Student: The target is a DUF4871 domain-containing protein from Bacillales, possibly just one domain of it. Its sequence is: MKKIILCLFLIGMLVGCSEKTETVKKEDWEVSPTFNIPVTFGDGTKGEYVLVGEEGRIGFLVGSGKEGEAEAQPIIAGKGNKYMWHFWGEKEEFEGNLKVVGINEKGEEYKVLIKDMGMSNNDKVWEYPNVGISPNNGADTHVPSGMEFPTEGLWKLNVYIGDKLFGEIIVNVEES

The starting binder is a nanobody of 112 residues: EVQLVESGGGLVQAGGSLRLSCVASGITSTSDYLAWYRQPPGNERDWVATIFGSDPFIADSVKGRFTVSRDNAKNTLYLQMNSLEPEDTATYYCWDMSRNIWGQGTLVTVSS

Where does it sit?

Tutor: Across strands and loops, including the target's Y128 to N136 loop and the strand around P144, with lysines K82 and K91 also in reach. Each chain is numbered sequentially, without an antibody scheme. Every effect described comes from a modelled complex, so structures and outcomes alike are computed, not measured.

Student: Call the best design so far the template. The first design makes two binder replacements: T30H in CDR1, where threonine has no steady contact, and M97Q in CDR3, where methionine grazes target P129. How would it fare?

Tutor: Likely far better than the start, so both enter the template. H30 rests against target M119, and Q97 hydrogen-bonds to the backbone of target N130. An amide plausibly suits exposed loop backbone better than methionine does, though the pair cannot be separated here.

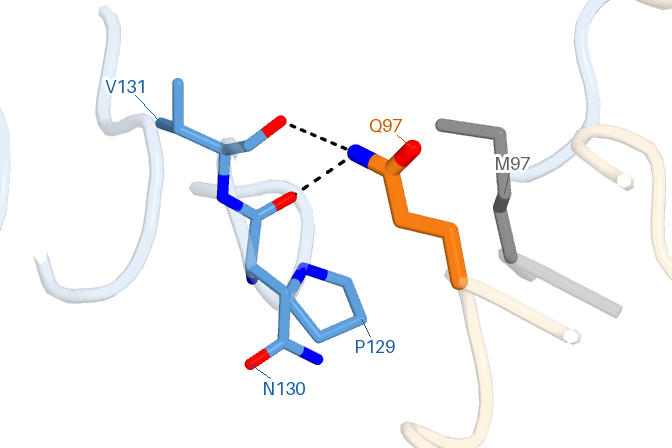
M97Q beside target P129, N130 and V131, with the old side chain gray, the new one orange and the target blue. Dashes in these pictures mark polar contacts in a single prediction; some don't hold up in repeat predictions, and the text doesn't count them.

Student: Binder S98, in CDR3, only brushes target P129. Would S98W make a stronger or weaker binder?

Tutor: Stronger, by prediction, and it is kept. The indole lies against target K115, Y128 and P129, probably covering surface that serine is too small to reach.

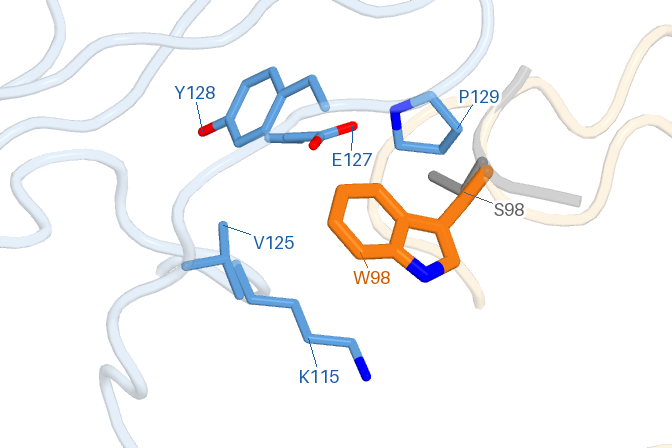
S98W with target K115, Y128 and P129.

Student: In CDR2, binder D55 forms a salt bridge with target K82, and I58 skims target N136. Do D55N and I58L together loosen the hold?

Tutor: No, the predicted hold is about the same, and the template stays. N55 hydrogen-bonds to the lysine, while L58 remains peripheral. A neutral polar partner may be enough for K82.

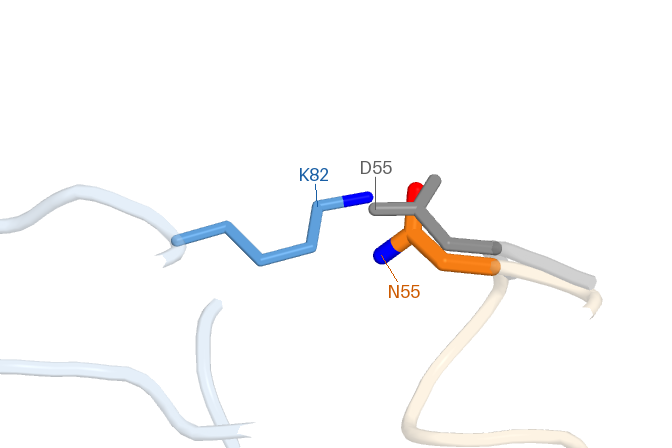
D55N next to target K82.

Student: Binder D32, in CDR1, bonds to the backbone of target M117 but presses against the like-charged target D116. What does D32S do to complex formation?

Tutor: It is predicted to leave it essentially unaffected, so D32 stays. Serine keeps touching target D116 and forms a backbone hydrogen bond with it. Relief from repulsion may be offset by lost contacts, including the M117 bond.

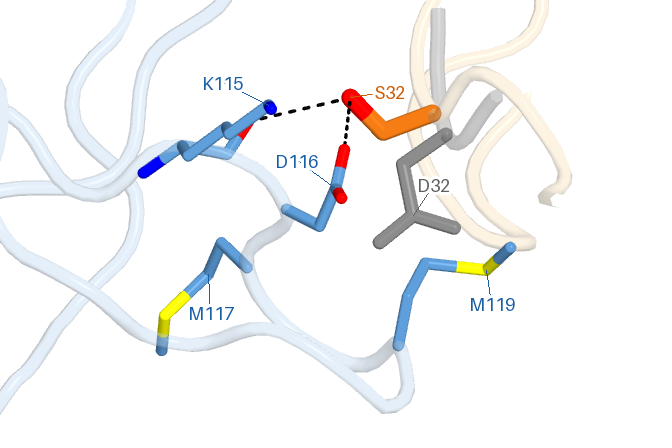
D32S near target D116 and M117.

Student: Next come I58Y, at that marginal contact with target N136, and Q97F, where glutamine bonds to the backbone of target N130 and V131. How would these compare with the template?

Tutor: Likely worse, and both are dropped. Y58 still hardly reaches the target. F97 leans on target Y128, P129 and N130 and keeps a main-chain bond, but its ring cannot replace the amide's hydrogen bonds. That is a plausible cause, though not an isolated one.

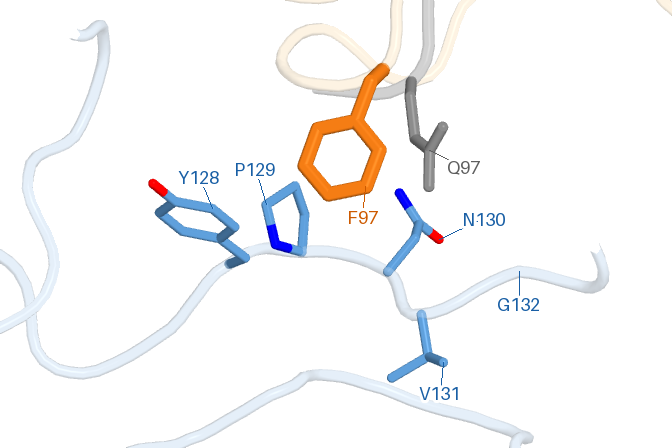
Q97F along the target loop from Y128 to G132.

Student: Binder S54, in CDR2, has no lasting contact, while D55 pairs with target K82. With S54H and D55G, is the binder stronger or weaker?

Tutor: Much weaker in the prediction, so neither is kept. Neither new residue engages the target steadily. Leaving K82 without a partner may matter, as may glycine's flexibility or histidine's bulk.

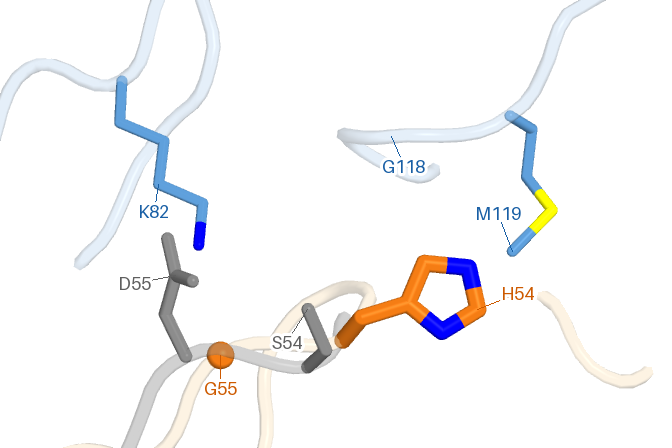
S54H and D55G near target K82, G118 and M119.

Student: Binder F52, also in CDR2, sits against target Y128, P144 and S145. Does F52N reduce the hold?

Tutor: Yes, the predicted hold drops sharply, and F52 stays. Asparagine reaches only P144 of those three. A small polar group probably leaves this patch poorly covered.

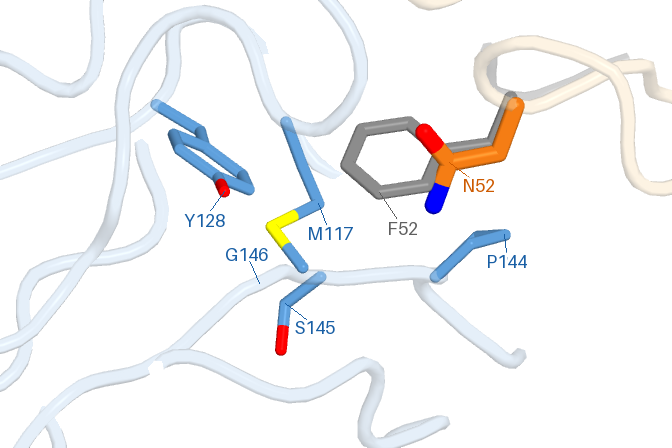
F52N with target Y128, P144 and S145.

Student: Binder H30 now just grazes target M119, and D55 has its salt bridge to target K82. Predict the effect of H30F with D55L on complex formation.

Tutor: It is predicted to be disfavoured, and the template stands. F30 finds no steady contact, while L55 touches target K82 and M117 but offers the lysine nothing polar. The binder also shifts, taking its F52 off target P144, so blame is hard to assign.

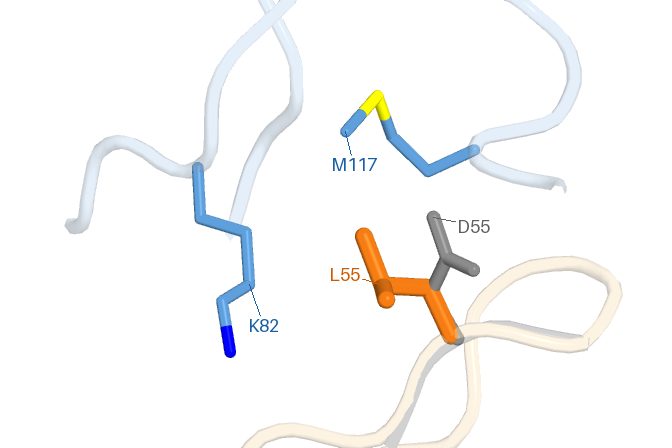
D55L near target K82 and M117, with the old binder laid onto the new pose.

Student: How would F52I fare, putting a branched aliphatic chain where the ring meets target Y128, P144 and S145?

Tutor: Likely far worse than the template, which is retained. Like asparagine, isoleucine touches only target P144. Being hydrophobic seems insufficient; the ring's reach and flat shape probably matter.

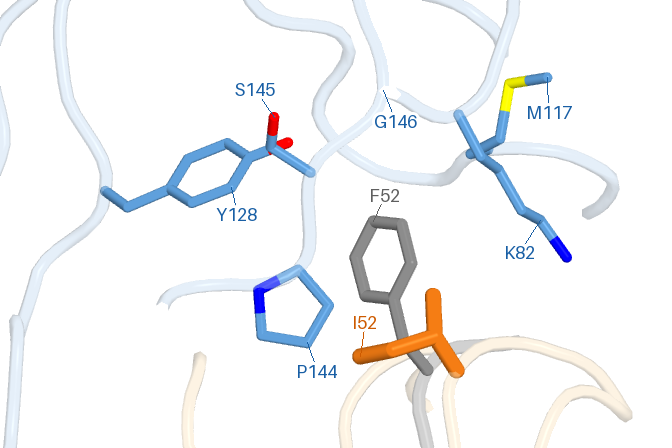
F52I among target Y128, P144 and S145.

Student: Binder W98 covers target K115, Y128 and P129. Is W98H stronger or weaker?

Tutor: Neither; it is predicted to be comparable, and W98 stays. Histidine still lies against target Y128 and hydrogen-bonds to target D116 and the K115 backbone. Those bonds may compensate for the smaller ring.

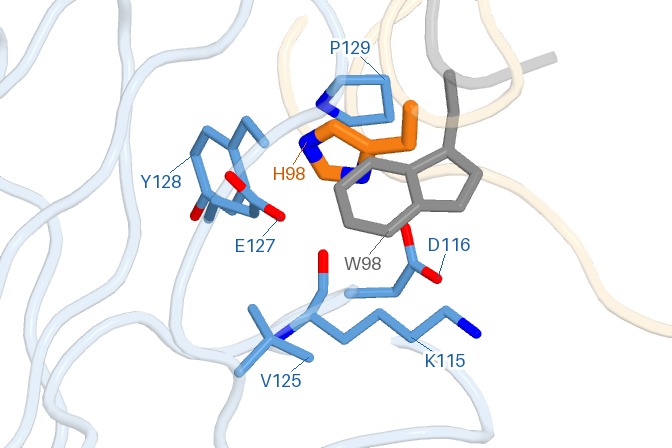
W98H with target K115, D116 and Y128.

Student: Binder W95, in CDR3, rests on target N130 and G132. Does W95N weaken the hold?

Tutor: Yes, the modelled hold is reduced, so W95 remains. Asparagine makes no steady contact, and the binder's Y37 and Q97 each lose a bond to the target loop's backbone. The indole may help seat that whole loop.

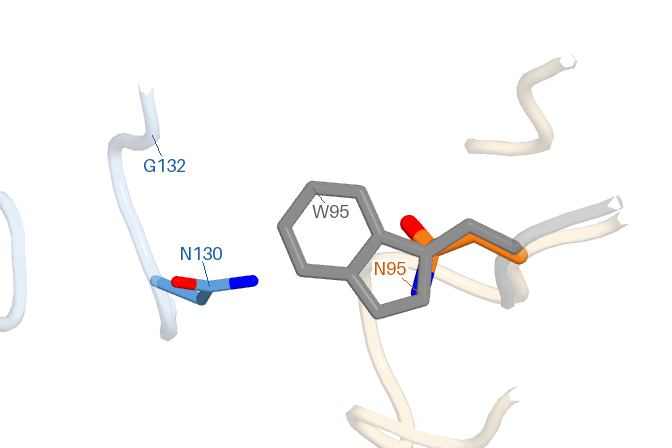
W95N opposite target N130 and G132.

Student: What about complex formation with W98I, again replacing the indole on target K115, Y128 and P129?

Tutor: It is predicted to be disfavoured, and the replacement is dropped. Isoleucine keeps only target P129. Tryptophan and histidine both reach Y128 and K115, which suggests that a ring spans this spot better.

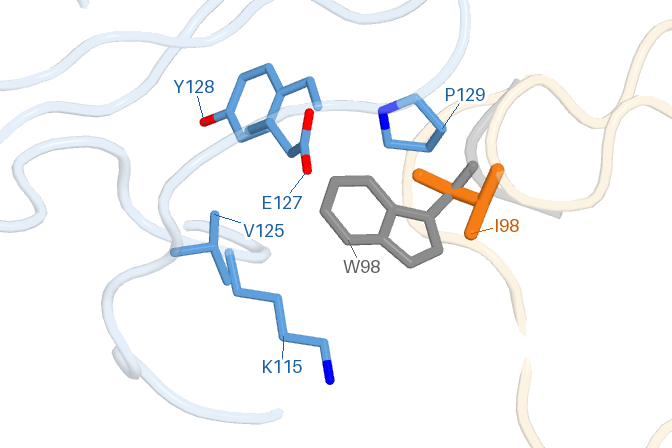
W98I beside target K115, Y128 and P129.

Student: F52Y alters the ring on target Y128, P144 and S145, and W95H the one on target N130 and G132. How would the pair fare?

Tutor: Likely worse, so the template stays. Y52 gains contacts, hydrogen-bonding to target Y128 and the backbone of I114, M117 and G146, but H95 scarcely reaches target N130. Losing the indole could outweigh those gains, as W95N suggests. Tyrosine's own effect is unresolved.

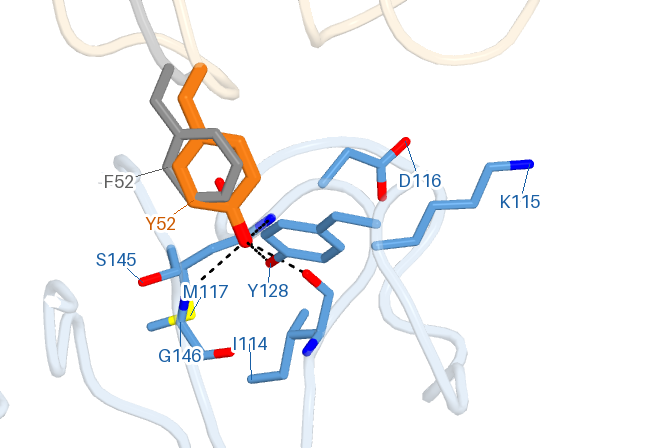
F52Y with target I114, M117, Y128 and G146.

Student: Binder S54 makes no steady contact. Would S54T be stronger or weaker?

Tutor: Predicted to be comparable, and it is not kept. Threonine just brushes target K82, apparently too lightly to matter.

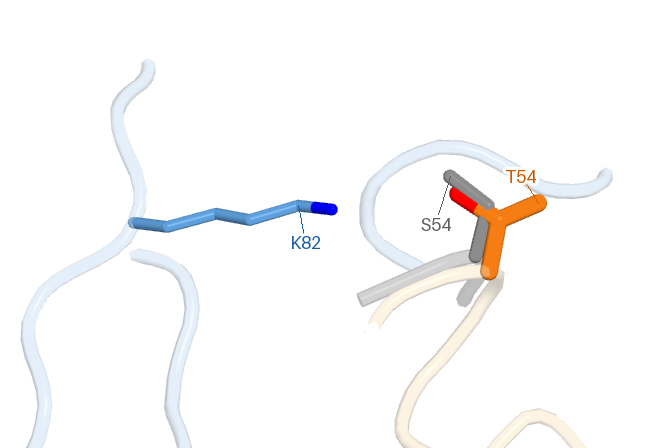
S54T near target K82.

Student: Does S54N, replacing that same unengaged serine, reduce the hold?

Tutor: No, the expected hold is about the same, and serine stays. Asparagine also finds no lasting partner, so the position seems to tolerate small polar residues.

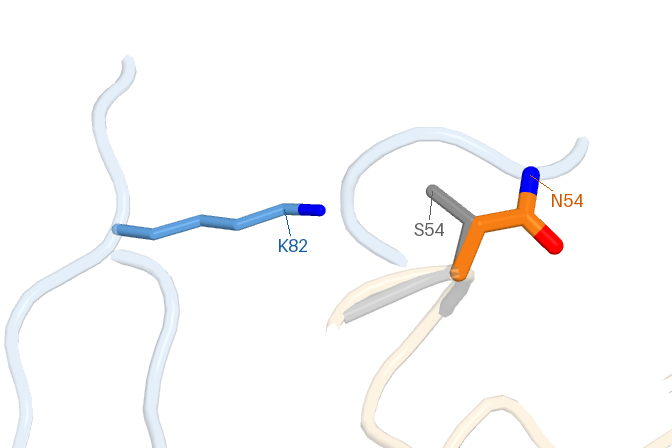
S54N near target K82.

Student: Binder H30 has only its light touch on target M119. What does H30N do to complex formation?

Tutor: It is predicted to leave it about as before, and H30 stays. The touch disappears at no evident cost, hinting that the first design owed more to Q97, though that remains an inference.

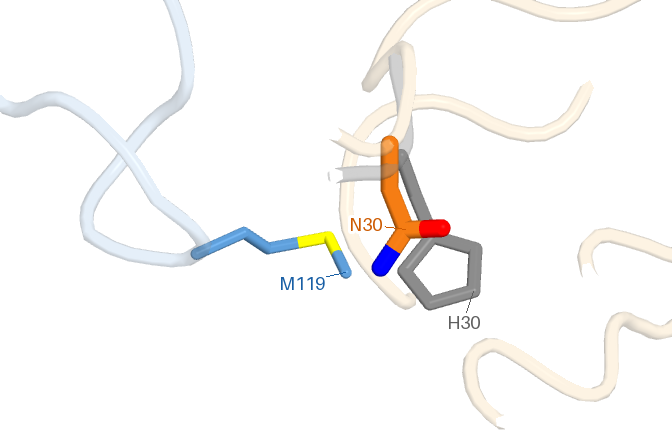
H30N near target M119.

Student: How would Q97Y fare, replacing the amide bonded to the backbone of target N130 and V131?

Tutor: Likely far worse than the template, so Q97 remains. Tyrosine contacts target Y128, P129 and N130 and still bonds to the N130 backbone, but the V131 bond goes. As in the Q97F design, binder W95 loses target G132 and binder N100 loses target N130. A ring here probably crowds the loop.

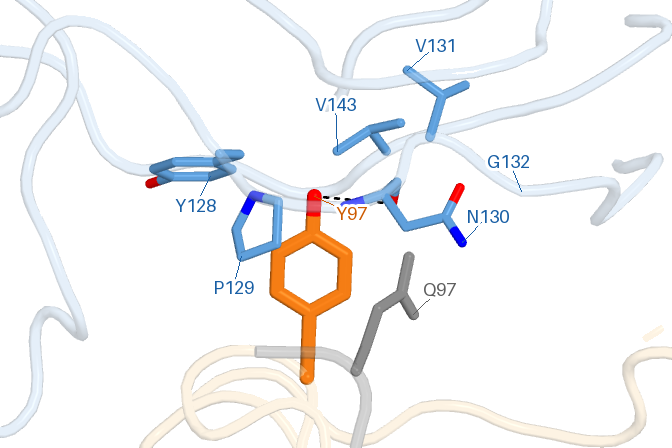
Q97Y along the target loop from Y128 to G132.

Student: Binder Y33, in CDR1, lies against target V143 and P144. Is Y33W stronger or weaker?

Tutor: Stronger, by prediction, and it joins the template. Tryptophan keeps both contacts and adds target Y128 and P129, so the larger ring seems to bridge strand and loop.

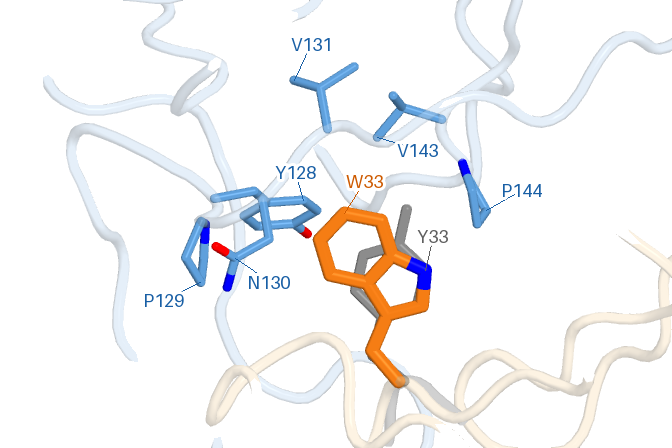
Y33W with target Y128, P129, V143 and P144.

Student: Which design is best overall?

Tutor: That one, carrying T30H, Y33W, M97Q and S98W. It is predicted to bind far better than the start, with a confidently modelled interface. Its sequence is: EVQLVESGGGLVQAGGSLRLSCVASGITSHSDWLAWYRQPPGNERDWVATIFGSDPFIADSVKGRFTVSRDNAKNTLYLQMNSLEPEDTATYYCWDQWRNIWGQGTLVTVSS

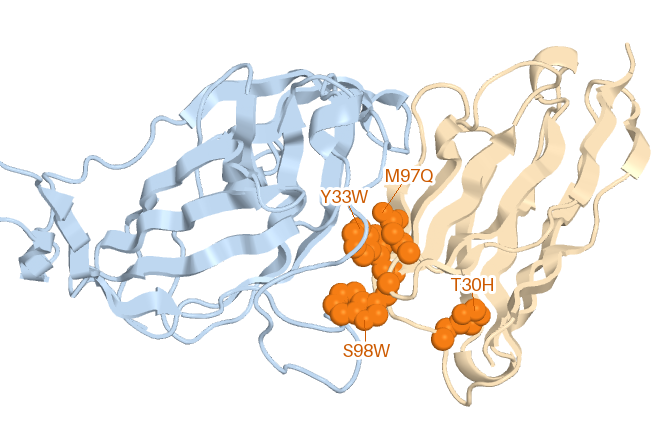
The whole final complex, target pale blue and binder pale orange, with side chains that differ from the start as orange spheres.

Student: So what does this target want from a binder?

Tutor: The predictions favour aromatic rings around target Y128, P129 and P144: tryptophan at binder position 33, phenylalanine at 52, and tryptophan or histidine at 98. For the target's N130 to G132 stretch, they favour glutamine at binder 97, bonding to the backbone, with tryptophan at 95 beside it. Target K82 appears to suit aspartate or asparagine at binder 55.

Binder W47 on target S134 to N136, F57 on target M84 and P144, and the E44 salt bridge to target K91 also support the modelled interface, but they are never varied. Binder positions 30, 32, 54 and 58 accept modest changes.

The predictions argue against asparagine or isoleucine at binder 52, isoleucine at 98, smaller residues at 95 and aromatic rings at 97. Less certainly, since those replacements come in pairs, they also disfavour glycine or leucine at 55.